Binder design against a restriction endonuclease domain-containing protein

The target is a restriction endonuclease domain-containing protein from unclassified Gemmatimonadota.

Target sequence: MSYVLKLRDVIVGRSDLAQRDADRRTAHGAFRPGLGWELVEPIFALLPVGDVDASDEQRSRYRRARDTLALVLYAPNGALVETSRIDITPDAASSTGLTLDVGIVDETFWRR

Starting minibinder sequence: MEKIKKLKALLDIGIELIPDPEVAKEAREKIDEILEEMEKKGDEKVPDEEIKKLIRKVGKALANQ

Predicted complex (target, then binder):
């Protein structure tokens, strides 16, 4: 079962979002890149190791660039999933070397 | 031929997302020149490596906003 991340009509990649934390309203899973990944990867590389060492200016620049993409997450049934945050990061523990990490505000996702 | 059409469609999306119109215009002009050169070589397949480099160039322009 795959969630699909898109830029407009172009698939950026997929993930099962198998690791979920309802208390924090977050989910993550291995990220499998699609055709659109090469276009967006430079933006996600603006913070290559998360936020730990980034200045406030670097974080703001990253968030602005990321949010301009207006990426949309779709559930396996094709329904839009409302998100608050979408991050894609390198992760050696991931089977693909990448992790999709999302904040999910969609109550349908969390309900039941 | 189909590769170049898909590449153009993806790059059009990327250029549209560049908020600075002068940067977007410069990117469009450079991309159109490169795509024209790729089309002139139309008897030979365009290597995937060259396609990825072009896509990544536009992505870097997006990252610099």
């Amino acid at each position: 079962m795959s969630y699909v991340l898109k830029l407009r009509d172009v698939i950026v990649g997929r993930s099962d979002l198998a690791q979920r934390d309802a208390d924090r309203r977050t989910a993550h899973g291995a990220f499998r890149p699609g055709l659109g990944w090469e276009l967006v990867e430079p933006i996600f590389a603006l913070l290559p190791v998360g936020d730990v060492d980034a200045s406030d200016e670097q974080r703001s620049r990253y968030r602005r660039a990321r949010d301009t993409l207006a990426l949309v997450l779709y559930a396996p049934n094709g329904a839009l999933v409302e998100t608050s945050r979408i991050d894609i990061t390198p992760d050696a523990a991931s089977s693909t070397g990448l992790t999709l990490d999302v904040g999910i505000v969609d109550e349908t996702f969390w309900r039941r | 031929m189909e590769k170049i059409k898909k590449l153009k469609a993806l790059l059009d999306i990327g250029i549209e997302l560049i908020p600075d119109p002068e940067v977007a215009k410069e990117a469009r002009e450079k991309i159109d020149e490169i795509l024209e050169e790729m089309e002139k070589k139309g008897d030979e397949k365009v290597p995937d490596e060259e396609i990825k480099k072009l896509i990544r160039k536009v992505g870097k322009a997006l990252a610099n906003q």

Every structure and binding effect described here is a computed prediction, and none has been measured.

What happens when the starting binder takes the swaps Ile13Met and Lys52Arg? The pair is predicted to weaken binding. Met13, in the first helix, keeps isoleucine's contacts with target Leu7 and Arg8 and adds Val10, while Arg52, in the third helix, rests against target Glu38 as lysine did. These contacts do not explain the loss. The starting design remains the template, the best design so far, on which each trial builds.

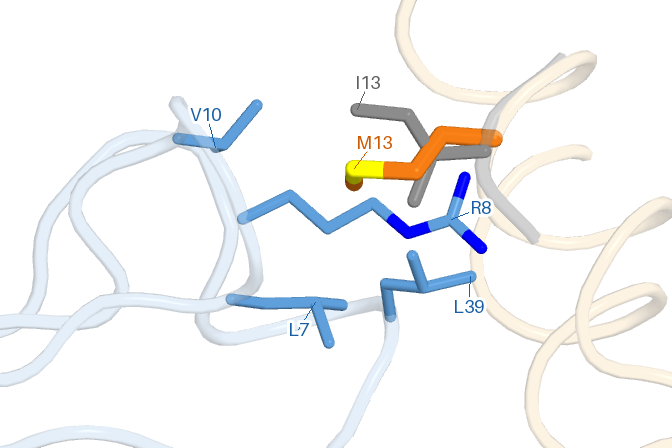
Ile13Met near target Leu7, Arg8, Val10 and Leu39, with the old side chain gray, the new one orange and the target blue. In every panel, a dashed line is a polar contact in that particular model; the text goes by what most predictions agree on, which may be fewer bonds.

How does the template fare with Ile13Ser, Leu17Ile and Ala63Leu? A large loss is predicted, and the binder cannot be placed with confidence. In the template, Leu17 only grazes the target, but Ala63 nestles against target Pro42, Ile43 and Leu46. Leucine may be too large there, and polar serine may cover target Leu7 poorly.

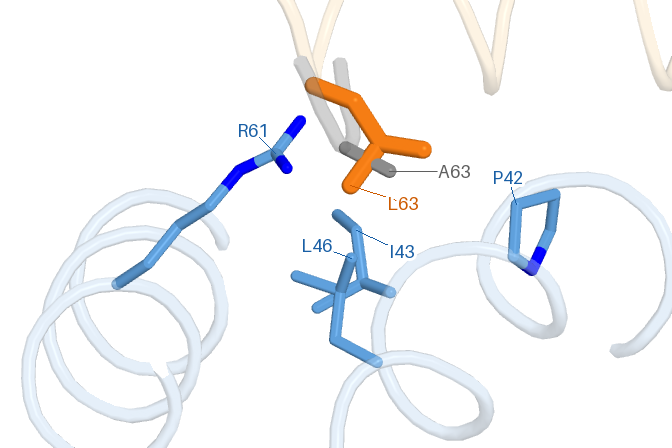
Ala63Leu beside target Pro42, Ile43, Leu46 and Arg61.

What do Met38Tyr and Ile55Leu do? They are predicted to boost binding. Binder position 38, in the second helix, has no steady target contact with either residue. Leu55, in the third, retains target Glu38 and Leu39 and adds Leu35, although binder Leu62 loses Leu39. Leucine branches farther from the backbone than isoleucine and may fit this greasy patch better, but neither swap is tested alone. Both enter the template.

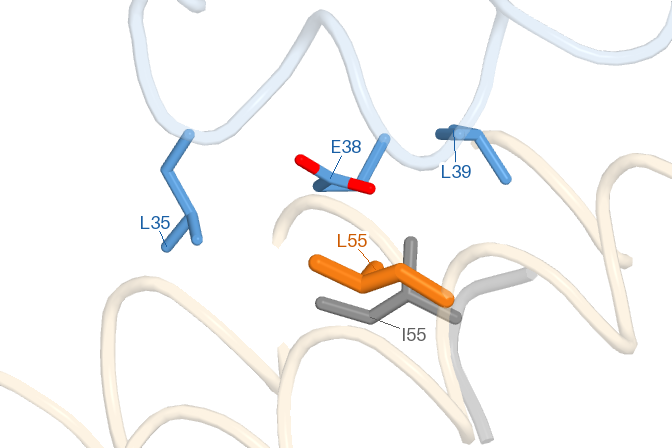
Ile55Leu among target Leu35, Glu38 and Leu39.

Suppose Leu55Ile is paired with Gly59Ala: what follows? Binding is predicted to diminish. Ile55 touches the same three target residues as leucine. Ala59 presses on target Leu39 and Pro42, which glycine only brushed; binder Lys60 loses Pro42, and Leu62 regains Leu39. The added methyl may shift the helix, or isoleucine may fit less well.

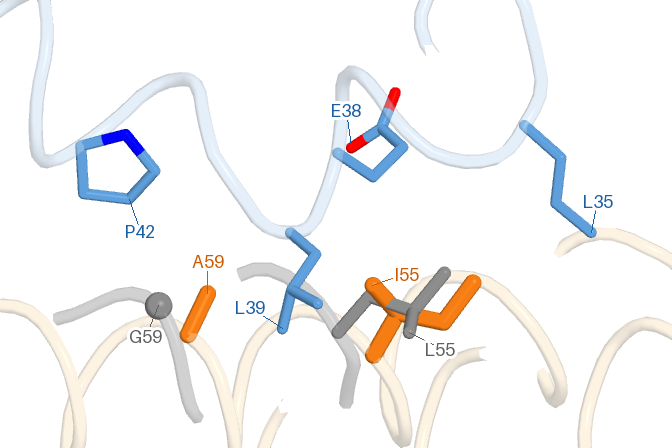
Leu55Ile and Gly59Ala with target Leu35, Glu38, Leu39 and Pro42.

What is the effect of Ile13Phe with Arg56Ile? This trial is predicted to be strongly deleterious. Phe13 still meets target Leu7 and Arg8, but uncharged Ile56 gives up arginine's salt bridges to target Glu38 and Glu41. Binder Lys52 picks up a bridge to Glu38, while Glu16 loses its bridge to Arg8, and Leu10 and Leu55 lose target Leu35. The bulky ring may disturb how the binder sits, so the lost charge need not be the cause.

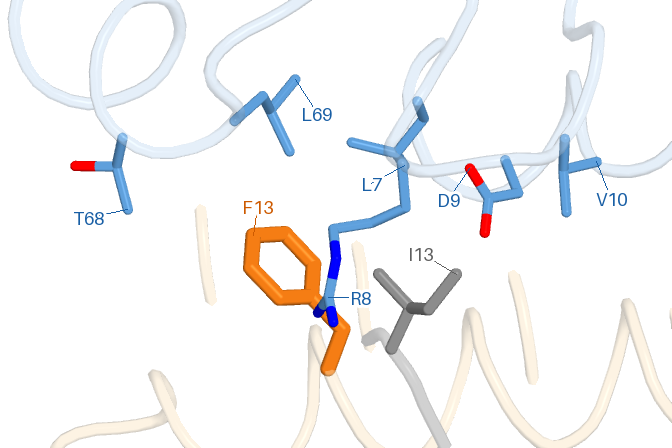
Ile13Phe near target Leu7, Arg8, Val10, Thr68 and Leu69.

How do Leu10Phe, Lys52Arg and Ala63Met work together? They are predicted to weaken binding sharply, and no reliable complex emerges. In the template, Leu10 of the first helix fits against target Val10, Leu35 and Gly36. Arginine preserves the charge at 52, so crowding at 10 or 63 seems the likelier cause.

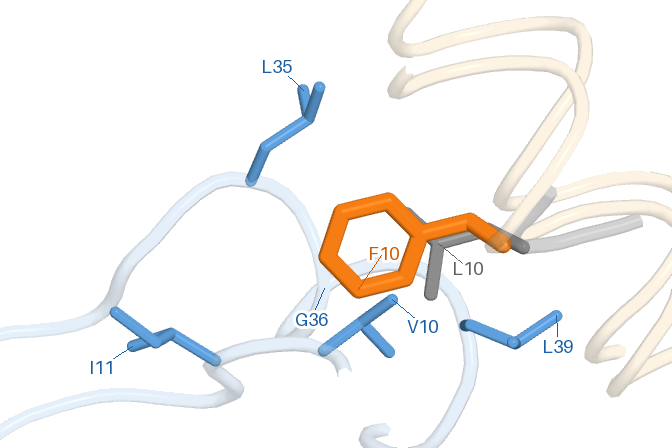
Leu10Phe against target Val10, Leu35, Gly36 and Leu39.

What comes of Glu16Met, Leu17Asp and Ile51Met? The predicted loss is large, with the binder's position uncertain. Methionine cannot replace Glu16's salt bridge to target Arg8, and Asp17 brings a charge where leucine skimmed target Arg8, Thr68 and Leu69. Either could be costly, as could changing Ile51, which lightly touched target Leu35.

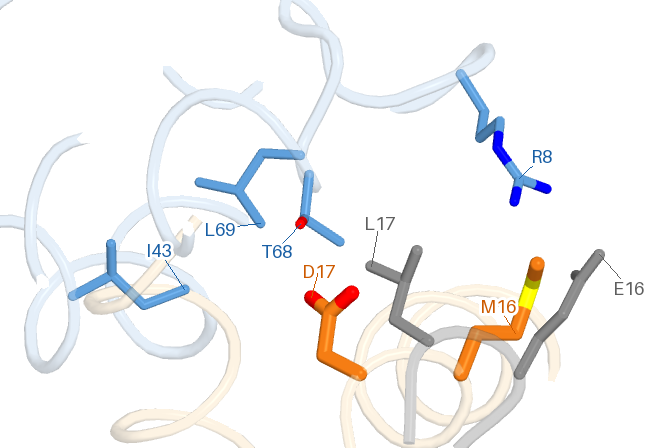
Leu17Asp and Glu16Met, overlaid on the template's pose, near target Arg8, Ile43, Thr68 and Leu69.

What if three side chains shrink, through Leu7Ala, Ile13Val and Ile51Val? The result is a predicted gain. Val13 keeps target Leu7 and Arg8. Binder Ala7 now brushes target Leu35, where leucine had no steady contact, and Val51 turns a glancing touch on Leu35 into packing. Smaller nonpolar groups may let the binder settle closer, though the credit cannot be divided. All three join the template.

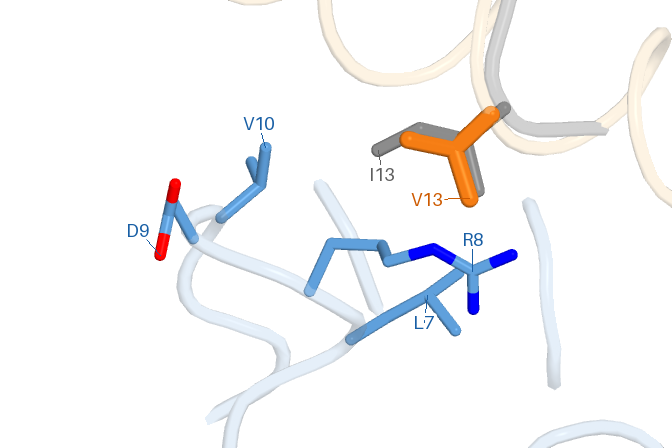
Ile13Val beside target Leu7, Arg8, Asp9 and Val10.

Where do Leu10Thr and Val58Ile lead? Binding is predicted to diminish greatly. Ile58 lies on target Leu39 as valine did, but Thr10 keeps only target Val10 and Leu35, losing Gly36 and Leu39. Short, polar threonine probably covers this hydrophobic patch poorly, and new contacts from binder Val13 and Leu17 do not appear to compensate.

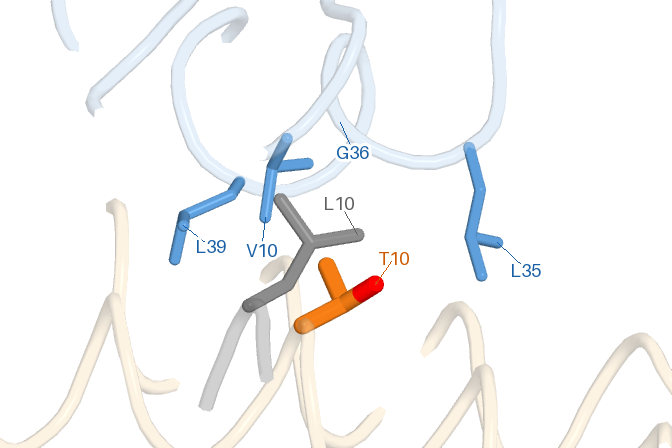
Leu10Thr with target Val10, Leu35, Gly36 and Leu39.

How does the template respond to Ala7Ser, Glu16Asp and Leu55Arg? The combination is predicted to be deleterious. Arg55 keeps target Leu39, forms a salt bridge with Glu38 and hydrogen-bonds to the backbone of Leu35. However, binder Ser7 and Val51 lose Leu35, Leu10 loses Gly36 and Leu39, and the shorter Asp16 no longer reaches Arg8. The new polar bonds seem not to repay these losses.

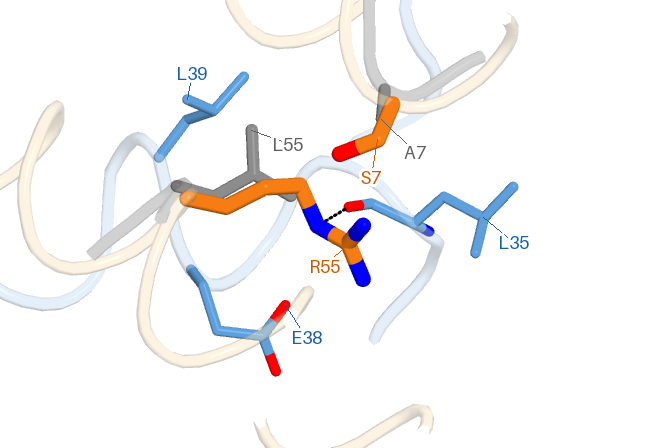
Leu55Arg and Ala7Ser near target Leu35, Glu38 and Leu39.

What about Gly59Leu with Leu62Phe? A steep loss is predicted, without a dependable placement of the binder. In the template's third helix, Gly59 lies close to target Leu39, Pro42 and Ile43, and Leu62 rests on Ile43. There may be little room between the helices, which would also fit the predicted loss in the trial with Ala59.

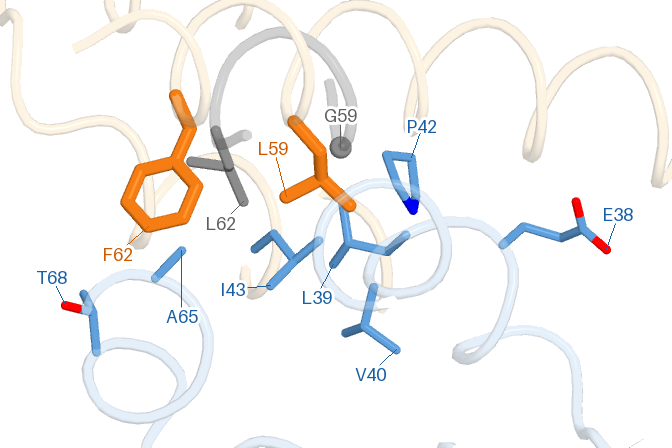
Gly59Leu and Leu62Phe, overlaid on the template's pose, by target Leu39, Pro42 and Ile43.

What changes with Glu44Gly, Lys45Leu and Val58Ile? These swaps are predicted to weaken binding. Binder loop positions 44 and 45 have no steady target contact before or after, and Ile58 stays on target Leu39. Yet binder Leu10 loses Gly36 and Leu39, and Lys52 replaces Val51 on Leu35. An altered loop or the larger residue at 58 may nudge the helices.

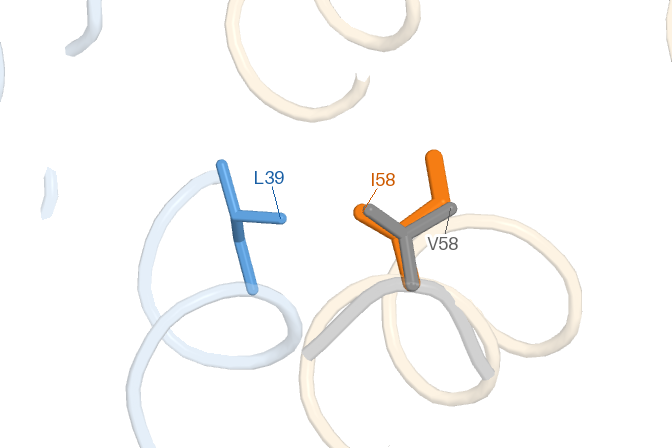
Val58Ile next to target Leu39.

And what of Glu33Ala with Lys53Val? The pair is predicted to be neutral. Neither position, in the binder's second and third helices respectively, holds a steady target contact before or after, which may be why removing both charges matters little. The template is unchanged.

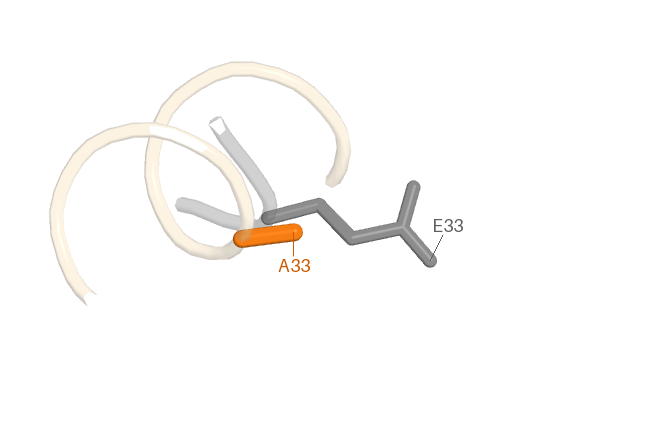
Glu33Ala, with no target residue near enough to be drawn.

What results from Val13Trp, Glu16Thr and Leu55Trp? Binding is predicted to weaken severely, and the modelled complex is unreliable. The largest side chain replaces both Val13, which meets target Leu7 and Arg8, and Leu55, which meets Leu35, Glu38 and Leu39. Crowding is plausible at either site, and threonine also removes the charge that paired with Arg8.

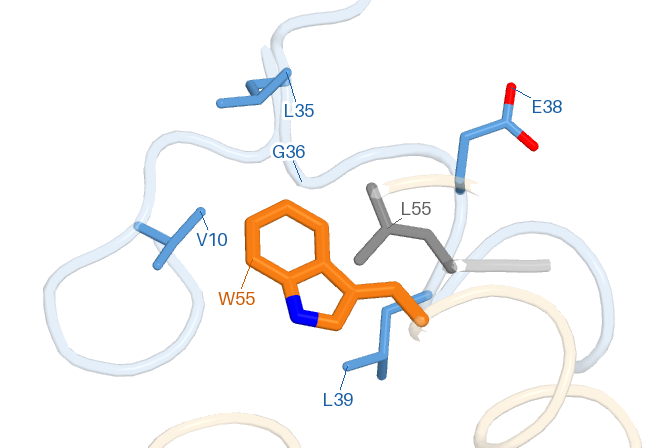
Leu55Trp among target Val10, Leu35, Gly36, Glu38 and Leu39.

How do Gly14Arg, Lys52Asp and Leu55Val turn out? They bring a large predicted loss and no trustworthy binding arrangement. Arginine may not fit where Gly14 just touched target Leu39. Asp52 would face the like charge of target Glu38, and valine may be too short to span leucine's contacts with Leu35 and Leu39. Any of these could contribute.

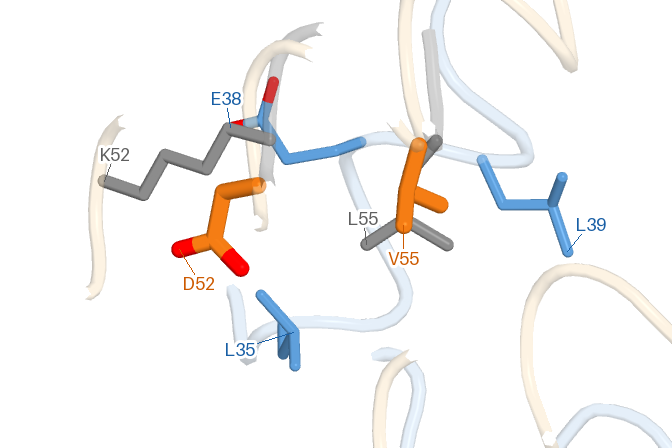
Leu55Val and Lys52Asp, overlaid on the template's pose, near target Leu35, Glu38 and Leu39.

What follows from Leu17Ala, Lys52Arg and Arg56Pro? The set is predicted to be highly deleterious. Ala17 remains marginal to the interface, and Arg52 gains a salt bridge to target Glu38. Pro56 loses the bridges to Glu38 and Glu41, while binder Leu10 and Val51 shed contacts. Proline lacks the backbone hydrogen that a helix needs, so it may distort the third helix.

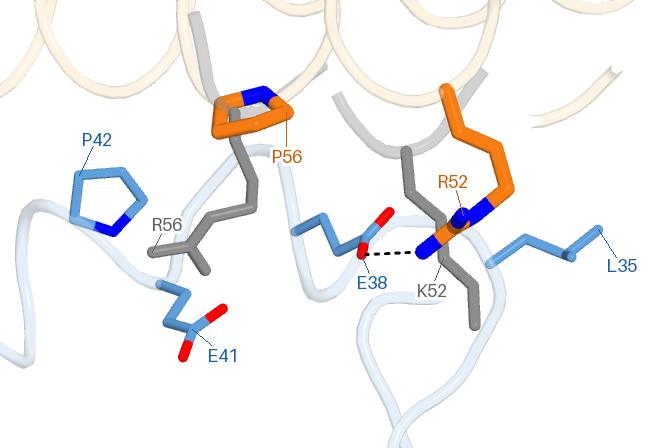
Arg56Pro and Lys52Arg with target Leu35, Glu38, Glu41 and Pro42.

What is the effect of Glu16Arg and Leu55Met? They are predicted to diminish binding substantially. Met55 preserves the contacts with target Leu35, Glu38 and Leu39, whereas Arg16 loses the salt bridge to Arg8 and has no steady partner. Reversing the charge beside a target arginine is the likelier cause, although methionine may contribute.

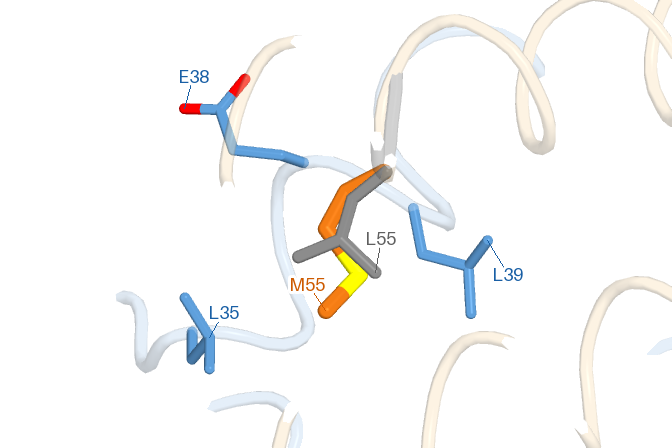
Leu55Met against target Leu35, Glu38 and Leu39.

How does Arg56His fare alongside Lys60Leu? The predicted effect is neutral, and the template stays. His56 trades the salt bridges to target Glu38 and Glu41 for packing on Pro42, which Leu60 touches as lysine did. The bridges thus seem replaceable, at least in this pairing, suggesting that the predicted losses with Ile56 and Pro56 involve more than charge.

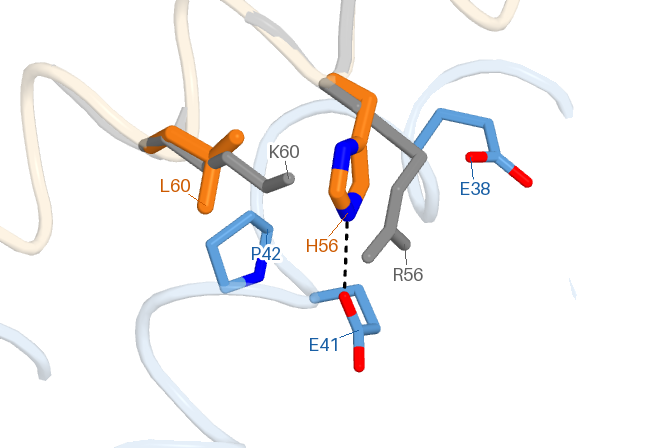
Arg56His and Lys60Leu near target Glu38, Glu41 and Pro42.

What do Leu10Phe, Val58Ile and Ala63Ile produce? A large loss is predicted, and the binder has no well-defined position. All three enlarge side chains already in contact: Leu10 and Val58 with target Leu39, and Ala63 with Pro42, Ile43 and Leu46. Overfilling is a reasonable inference, consistent with the other trials that enlarge 10 or 63.

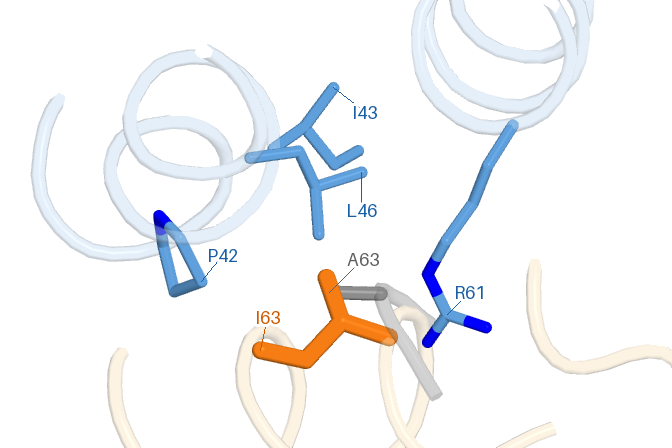
Ala63Ile beside target Pro42, Ile43, Leu46 and Arg61.

The best design overall carries Leu7Ala, Ile13Val, Met38Tyr, Ile51Val and Ile55Leu. It is predicted to bind far better than the start, with a confidently modelled interface.

Final minibinder sequence: MEKIKKAKALLDVGIELIPDPEVAKEAREKIDEILEEYEKKGDEKVPDEEVKKLLRKVGKALANQ

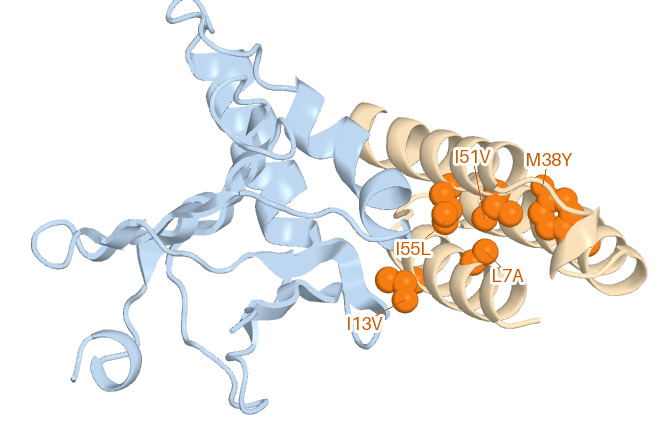
The final complex, with the target pale blue, the binder pale orange and the side chains that differ from the start as orange spheres.

For this target, the predictions favor closely fitted aliphatic side chains along the helical surface from Leu35 to Leu46. Binder Leu10 and Leu55 cover target Leu35 and Leu39, supported by Val51 on Leu35, Val58 on Leu39 and Leu62 on Ile43, while Val13 meets target Leu7 and Arg8. Small residues are favored at binder positions 7, 14, 59 and 63, with Ala63 tucked against target Pro42, Ile43 and Leu46 and making a backbone hydrogen bond to Arg61.

Among the charges, the predictions favor binder Glu16 opposite target Arg8 and Lys52 beside target Glu38. Binder Arg56 bridges to Glu38 and Glu41 and Lys60 rests on Pro42, but histidine and leucine together serve about equally well. The predictions disfavor aromatic bulk at binder positions 10, 13, 55 and 62, larger residues at 14, 58, 59 and 63, polar replacements at 10, 13 and 55, loss of glutamate at 16, an acid at 52 and proline in the third helix. Because every trial combines swaps, each of these preferences is an inference from groups of changes.